We begin with an antibody Fv that sits across the loops and neighboring helices of its target, a DUF2511 domain-containing protein from Pseudomonas.

The target: MKRMTLSIVVLAMLASGVCGAERKSLKVSSKDYGDDWPFTVASVDLLCFGPSPKALARTSDGTVYALSGSARSHAKDHGWSDGEDITKPNPTMPSIKMDYSDIVQRAQALCGDA

The starting design: VH: DVQLQESGPSLVKPSQTLSLTCSVTGDSIYFSYLSWIRKFPGNRLEYMGYVDDRDETSYNPSLKSRISITRDTSKNQYYLDLNSVTTEDTATYYCANLSTLYWGQGTLVTVSA VL: DIVLTQSPATLSVTPGNSVSLSCRASQSVENYLHWYQQKSHESPRLLIKAASTLVSGIPSRFSGSGSGTDFTLSINSVETEDFGMYFCQQGKSSVLTFGGGTKLEIK

A model of the two together, with the target as the first chain:
Amino acid sequence: MKRMTLSIVVLAMLASGVCGAERKSLKVSSKDYGDDWPFTVASVDLLCFGPSPKALARTSDGTVYALSGSARSHAKDHGWSDGEDITKPNPTMPSIKMDYSDIVQRAQALCGDA
Amino acid sequence: DVQLQESGPSLVKPSQTLSLTCSVTGDSIYFSYLSWIRKFPGNRLEYMGYVDDRDETSYNPSLKSRISITRDTSKNQYYLDLNSVTTEDTATYYCANLSTLYWGQGTLVTVSA
Amino acid sequence: DIVLTQSPATLSVTPGNSVSLSCRASQSVENYLHWYQQKSHESPRLLIKAASTLVSGIPSRFSGSGSGTDFTLSINSVETEDFGMYFCQQGKSSVLTFGGGTKLEIK
Repeated sequence: MKRMTLSIVVLAMLASGVCGAERKSLKVSSKDYGDDWPFTVASVDLLCFGPSPKALARTSDGTVYALSGSARSHAKDHGWSDGEDITKPNPTMPSIKMDYSDIVQRAQALCGDA
Repeated sequence: DVQLQESGPSLVKPSQTLSLTCSVTGDSIYFSYLSWIRKFPGNRLEYMGYVDDRDETSYNPSLKSRISITRDTSKNQYYLDLNSVTTEDTATYYCANLSTLYWGQGTLVTVSA
Repeated sequence: DIVLTQSPATLSVTPGNSVSLSCRASQSVENYLHWYQQKSHESPRLLIKAASTLVSGIPSRFSGSGSGTDFTLSINSVETEDFGMYFCQQGKSSVLTFGGGTKLEIK
């Protein structure tokens, strides 16, 4: 079993000159997951939004993808793309997508003790 | 550890609807492709279909007019409804996760007058 | 539907000997071919996925080979706990199918 390497990228959001809490992010990549890597891109930044923790992935071009169900149900309002759009076919059956539930859990942990 | 457990009646009369529940513990079903597979007397296995994380379904065409697979993520359960059963539907029914290929324990359902 | 034909239907073996089980598909399934063991009154247990990938926790005496239409499950030095049914399953098509099984029994 490969060890996963955690990379934490802190995002700062400032609005109206008020110093807000830095939003945590976590970079994850295919190098850390090997054959279990579920995405069609080599790496993403994991993000979490809101108190009903919405798991998100951001690609290098800045596009944000909704991973969790709560994120997908709010995706239109936030301009998030669908996480399935960057998900590989499953090696068990190419007509279904790879499971990324572990990655959703890691992203949700960025919102803290939910 | 993830476990899948089938439950429901062991005896169903012809023409009735066979209804089974798969209860999943140890992980959320929210992102899963959740399937039913059955084994007939004589060891022949048949894939019945799945429901996905968007509540969309894919069914074996041989069952399409009779089958419904649904889920309830708040209970971490998913369900099989098979309408208008006959004695040919007597089988051991398994729930299975198509991503991991984990199977439940199986439940024998006999269709008999 | 993609038909999977397993042979032989029954294979009798003395523990300690090695065996090979065959699965042939009616059309290419690429490497989307999986092997299960099923003992009496148990659920199927995944042994090999994607033709040749040994599942974590499965003894290394099990191995898989092949691609396309011809696949082999090999058991090196059969142990008494290996007796039971073995099924292949293809995941290439949206309608999954299974082989008829090979019964591995003690000689």

All structures and effects here come from computation, not experiment. Numbering runs sequentially along each chain.

Heavy-chain Phe31 nestles among the target's Leu67, Tyr100 and Val104, while heavy-chain Asp53 and Arg54 meet a charged patch of target Arg72, Asp82 and Glu84. Both chains hold the target loop from Pro91 to Ile96.

Our first candidate changes heavy-chain Tyr30 to Ile, heavy-chain Ser99 to Asn and light-chain Tyr32 to Phe. For this set, predicted binding is lower. The asparagine gains a hydrogen bond to the target's Lys97 backbone, but the isoleucine loses target Gly69 and the phenylalanine loses target Met93. Those losses may outweigh the gain.

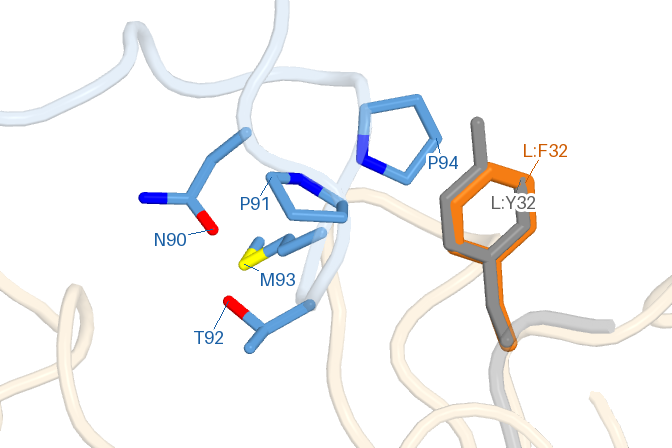
Light-chain Tyr32 to Phe beside target Pro91, Met93 and Pro94, with the old side chain gray, the new one orange and the target blue. Here and below, any dashes link polar atoms that lie close in one sampled model; a bond that most other predictions lack is treated as absent in the text.

Were the binder to take on heavy-chain Tyr33 to His, light-chain His34 to Asn and light-chain Ser93 to Met, the expected result would be a large loss of binding. Originally, the tyrosine leans on target Ile96 and the histidine bonds to the target's Thr92 backbone. Smaller replacements may not reach, but the variant cannot be placed reliably.

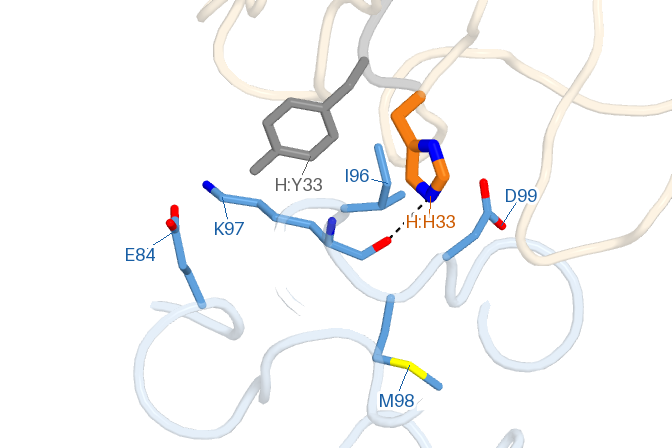
Heavy-chain Tyr33 to His near target Ile96 and Lys97.

Next come heavy-chain Asp53 to Glu, heavy-chain Leu98 to Phe and light-chain Ser94 to Tyr. Their computed effect on binding is strongly negative. The aspartate pairs with target Arg72, and the leucine's backbone bonds to target Thr92. Every replacement is larger, so crowding is plausible, though we lack a trustworthy structure to check.

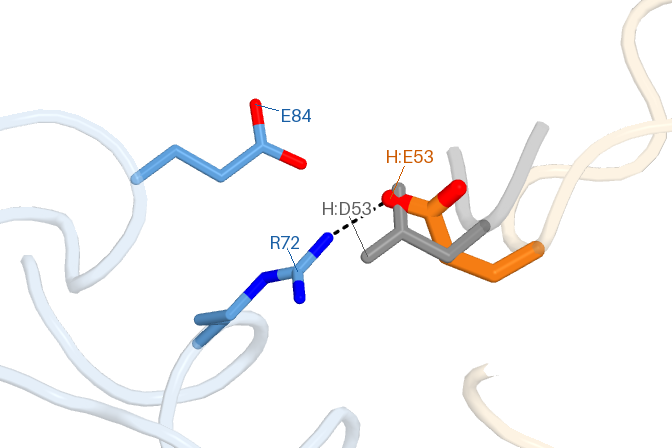
Heavy-chain Asp53 to Glu near target Arg72 and Glu84.

It seems that heavy-chain Arg54 to Trp, heavy-chain Ser99 to Asn and light-chain Gly91 to Ser, placed in the starting design, are very unfavorable to predicted binding. Tryptophan cannot reproduce arginine's salt bridges to target Asp82 and Glu84. That is one possible cause, but the variant's position is uncertain.

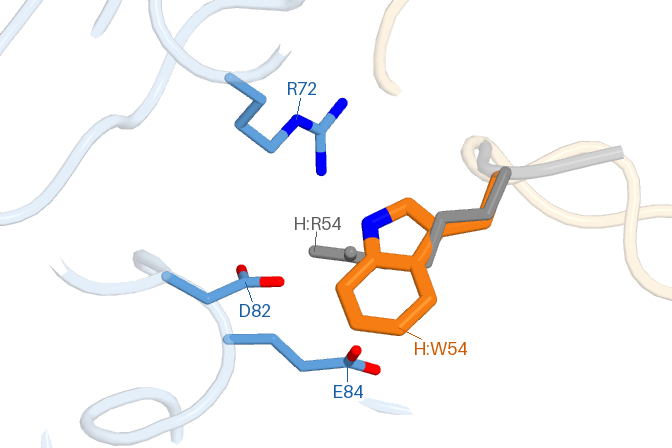
Heavy-chain Arg54 to Trp, overlaid on the earlier pose, with target Arg72, Asp82 and Glu84.

For heavy-chain Tyr30 to Phe with light-chain Tyr32 to Lys, modelled binding is far lower, and no dependable arrangement emerges. The first change removes a hydroxyl beside target Gly69. The second replaces a ring lying against target Pro91, Met93 and Pro94 with a flexible, charged chain, probably a poor match for that nonpolar surface.

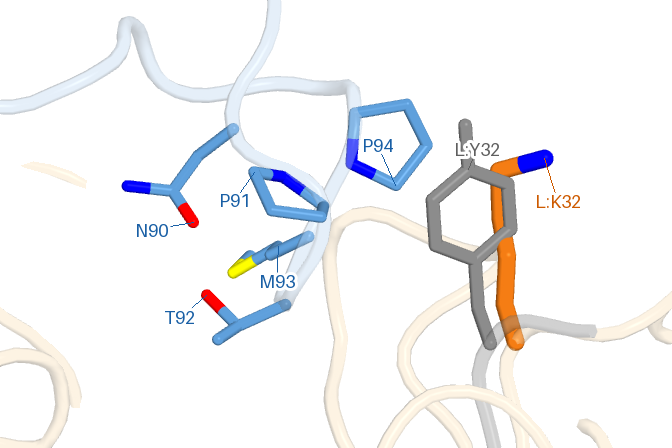
Light-chain Tyr32 to Lys, overlaid on the earlier pose, with target Pro91, Met93 and Pro94.

Were the starting design to take on heavy-chain Phe31 to His, Asp53 to Ser and Ser99 to Asn, we would expect improved binding. Histidine keeps a ring against target Tyr100, Ser101 and Val104, and adds a hydrogen bond to the target's Leu67 backbone, something phenylalanine's ring cannot offer. Serine trades the salt bridge with target Arg72 for a backbone hydrogen bond.

In CDR-H3, where the old serine only grazes the target, asparagine bonds to target Asn90 and the Lys97 backbone. Heavy-chain Ser32 also gains a bond to target Asp99, while heavy-chain Leu98 loses its bond to target Thr92. The asparagine appears in two unsuccessful candidates as well, so credit goes to the combination. All three changes carry forward.

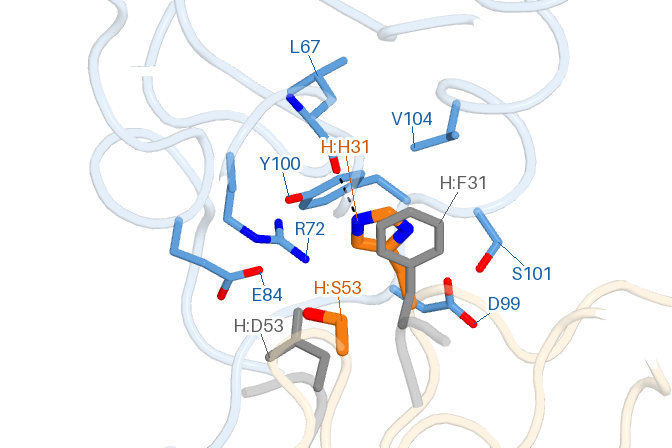
Heavy-chain Phe31 to His and Asp53 to Ser among target Leu67, Arg72, Tyr100 and Val104.

The predicted effect of heavy-chain Ile29 to Arg, Ser32 to Ala and Ser58 to Asn on binding is negative, relative to this new best. Arginine finds a salt bridge with target Asp36, but alanine drops the bond to target Asp99, and asparagine makes no lasting contact. Heavy-chain Tyr30 and His31 also lose packing, suggesting that the new charge pair does not pay for a looser CDR-H1.

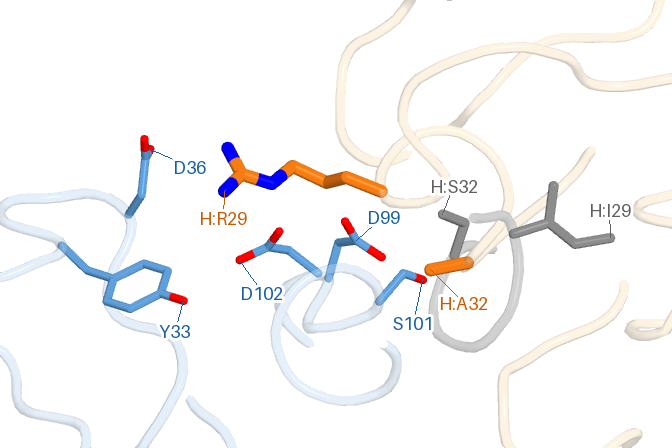
Heavy-chain Ile29 to Arg and Ser32 to Ala near target Asp36 and Asp99, with the old binder overlaid on the new pose.

Now take heavy-chain Asp27 to Glu, heavy-chain Ser32 to Tyr and light-chain Ser93 to Pro. In the best design so far, they seem unfavorable to computed binding. Glutamate brings negative charge close to the target's Asp99, and tyrosine replaces a hydrogen bond to that same acid with packing, both presumably poor fits for a carboxylate. Heavy-chain Asn99 also loses its bond to target Asn90.

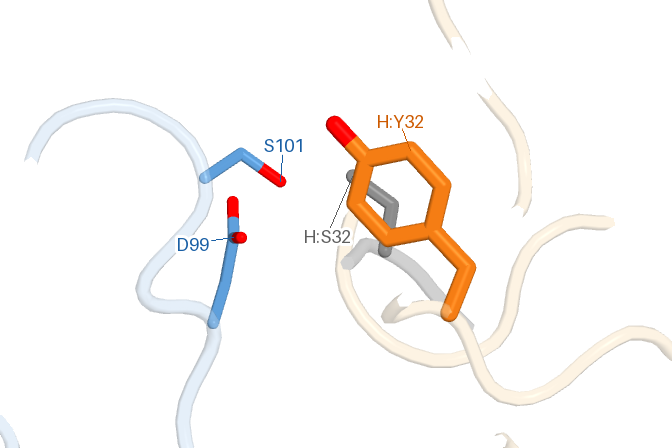
Heavy-chain Ser32 to Tyr beside target Asp99 and Ser101.

For heavy-chain Tyr30 to Thr, heavy-chain Ser53 to Gly and light-chain Ser94 to Thr, predicted binding is higher. The heavy-chain changes give up packing on target Gly69 and a bond to target Arg72, while the light-chain position still just brushes target Met93 and Ser95. The contacts do not explain the gain. We keep all three changes.

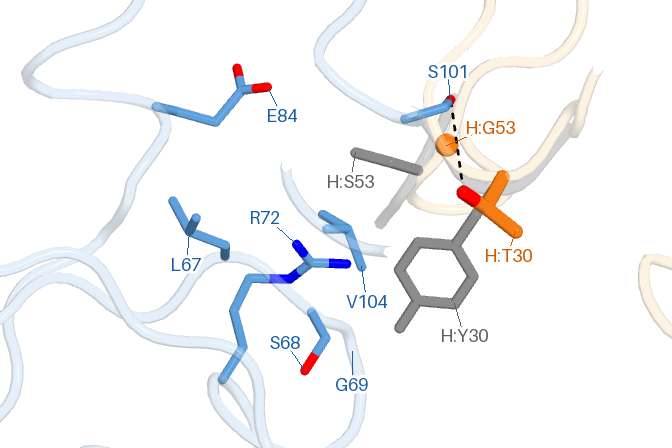
Heavy-chain Tyr30 to Thr and Ser53 to Gly with target Gly69, Arg72 and Ser101.

Were we to add heavy-chain Ser32 to Ala and Gly53 to Ser, modelled binding would stay about the same. Alanine forfeits the hydrogen bond to target Asp99, while backbone bonds form to target Arg72, Thr92 and Asn90. These may roughly cancel, and neither change is kept.

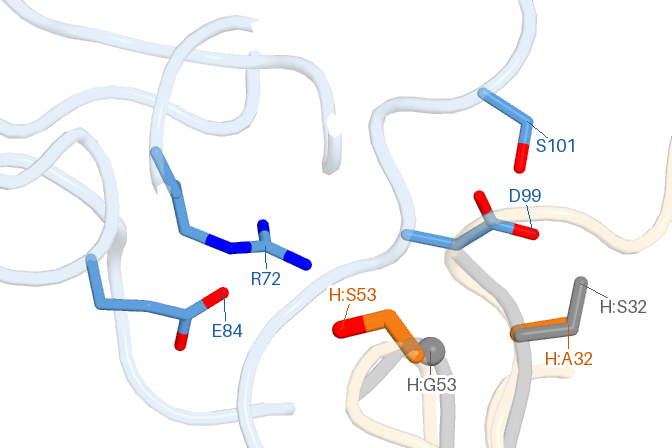
Heavy-chain Ser32 to Ala and Gly53 to Ser with target Arg72 and Asp99.

The computed effect of heavy-chain Ile29 to Arg and Leu34 to Arg on binding is positive. Where isoleucine hardly reaches target Ser101, heavy-chain Arg29 rests against it and forms salt bridges with target Asp99 and Asp102, although heavy-chain Ser32 loses its hydrogen bond. Recall that this arginine pairs with target Asp36 in an earlier candidate, so its value probably depends on its neighbors. Heavy-chain Arg34 has no stable target contact, but could contribute indirectly. Both changes carry forward.

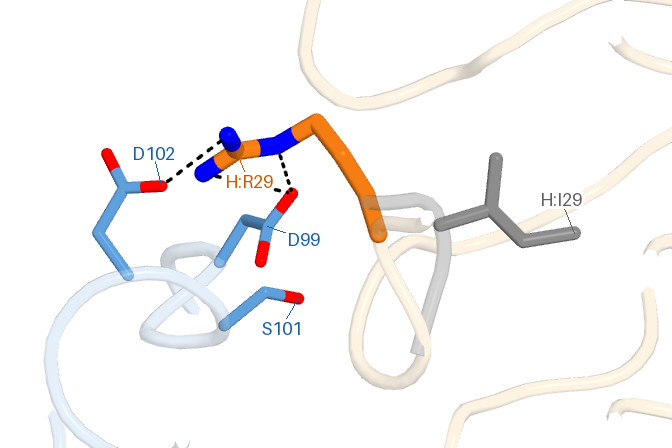
Heavy-chain Ile29 to Arg beside target Asp99, Ser101 and Asp102.

It seems that heavy-chain Asn99 to Gln, light-chain Tyr32 to Asn and light-chain Ser93 to Gly, placed in the best design so far, are highly unfavorable to predicted binding. Glutamine's extra carbon could misalign the bonds to target Asn90 and Lys97, and the ring covering target Pro91 and Pro94 disappears. Without a reliable structure, both explanations are tentative.

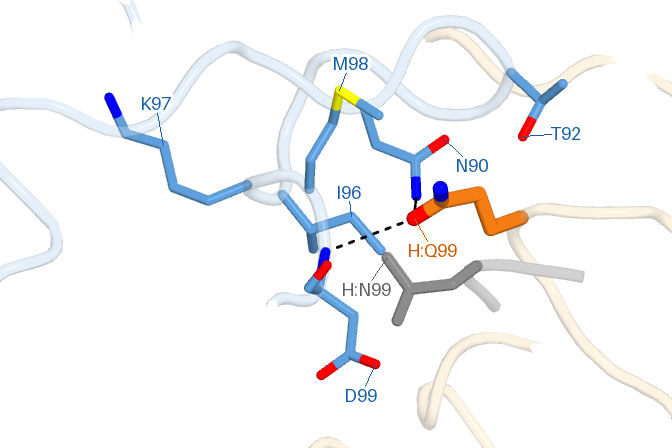
Heavy-chain Asn99 to Gln among target Asn90, Lys97 and Asp99.

For heavy-chain Tyr33 to Phe, heavy-chain Tyr50 to Asn and light-chain Gly91 to Arg, expected binding is much lower. Both tyrosines press on target Ile96, and the first also bonds to the target's Lys97 backbone. We remove a hydroxyl and a ring while adding bulk beside target Met93. Any of these could hurt, and the modelled complex is too uncertain to say which.

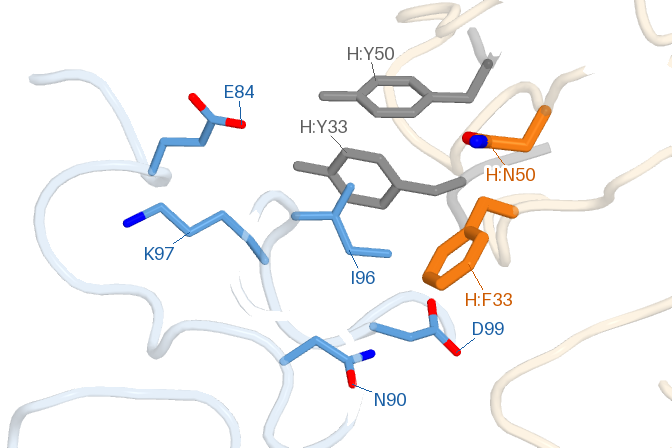
Heavy-chain Tyr33 to Phe and Tyr50 to Asn around target Ile96 and Lys97.

Were the binder to adopt heavy-chain Ser32 to Thr, heavy-chain Tyr33 to Trp and light-chain Tyr32 to Ala, the predicted result would be a steep loss of binding. Tryptophan may not fit tyrosine's place against target Ile96 and Lys97, and alanine is probably too small to cover the target's prolines. No convincing placement is found.

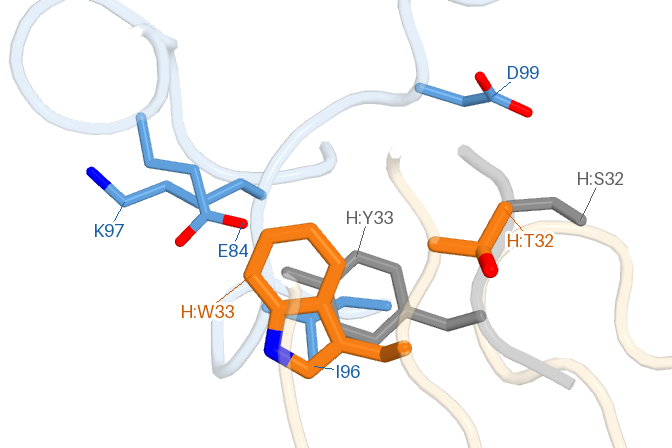
Heavy-chain Tyr33 to Trp and Ser32 to Thr near target Ile96, Lys97 and Asp99.

The effect of heavy-chain His31 to Leu, heavy-chain Leu101 to Tyr and light-chain Thr94 to Leu on modelled binding is sharply negative. Leucine loses histidine's bonds to target Leu67 and Arg72, and the tyrosine scarcely meets target Thr92. The binder shifts, separating heavy-chain Arg29 from target Asp99. New contacts, including light-chain Leu94 against target Ile96, apparently cannot compensate.

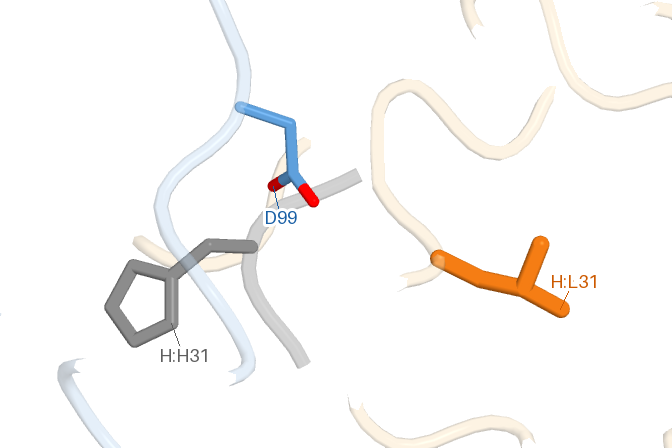
Heavy-chain His31 to Leu near target Asp99, with the old binder overlaid on the new pose.

The best design overall therefore carries heavy-chain Arg29, Thr30, His31, Arg34, Gly53 and Asn99, plus light-chain Thr94. It is predicted to bind far better than the start, with a confidently modelled interface.

Its sequence: VH: DVQLQESGPSLVKPSQTLSLTCSVTGDSRTHSYRSWIRKFPGNRLEYMGYVDGRDETSYNPSLKSRISITRDTSKNQYYLDLNSVTTEDTATYYCANLNTLYWGQGTLVTVSA VL: DIVLTQSPATLSVTPGNSVSLSCRASQSVENYLHWYQQKSHESPRLLIKAASTLVSGIPSRFSGSGSGTDFTLSINSVETEDFGMYFCQQGKSTVLTFGGGTKLEIK

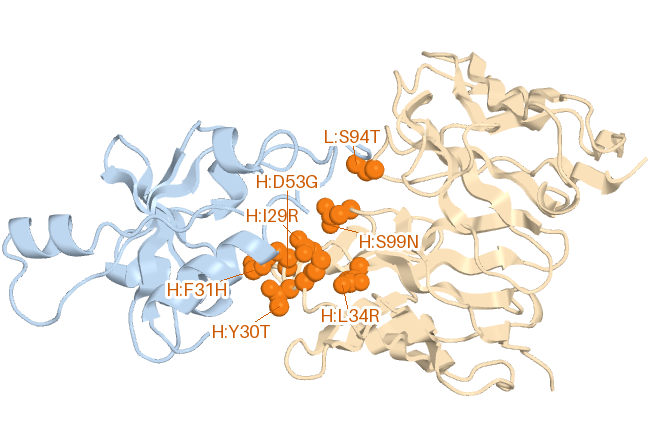
The whole final complex, with the target pale blue, the binder pale orange and side chains that differ from the start as orange spheres.

So what does this target want? Remembering that the changes come in groups, the predictions favor a positive side chain at heavy-chain 29 facing target Asp99 and Asp102, a hydrogen-bonding ring at heavy-chain 31 by target Leu67 and Tyr100, and a short amide at heavy-chain 99 linking target Asn90 and Lys97. Small residues suit heavy-chain 30 and 53.

They also favor keeping heavy-chain Arg54 beside target Asp82, heavy-chain Tyr33 and Tyr50 on target Ile96, and light-chain Tyr32 and His34 along target Pro91 to Pro94. They disfavor combinations that strip or resize those rings, add bulk around target Thr92 and Met93, or bring negative charge toward target Asp99.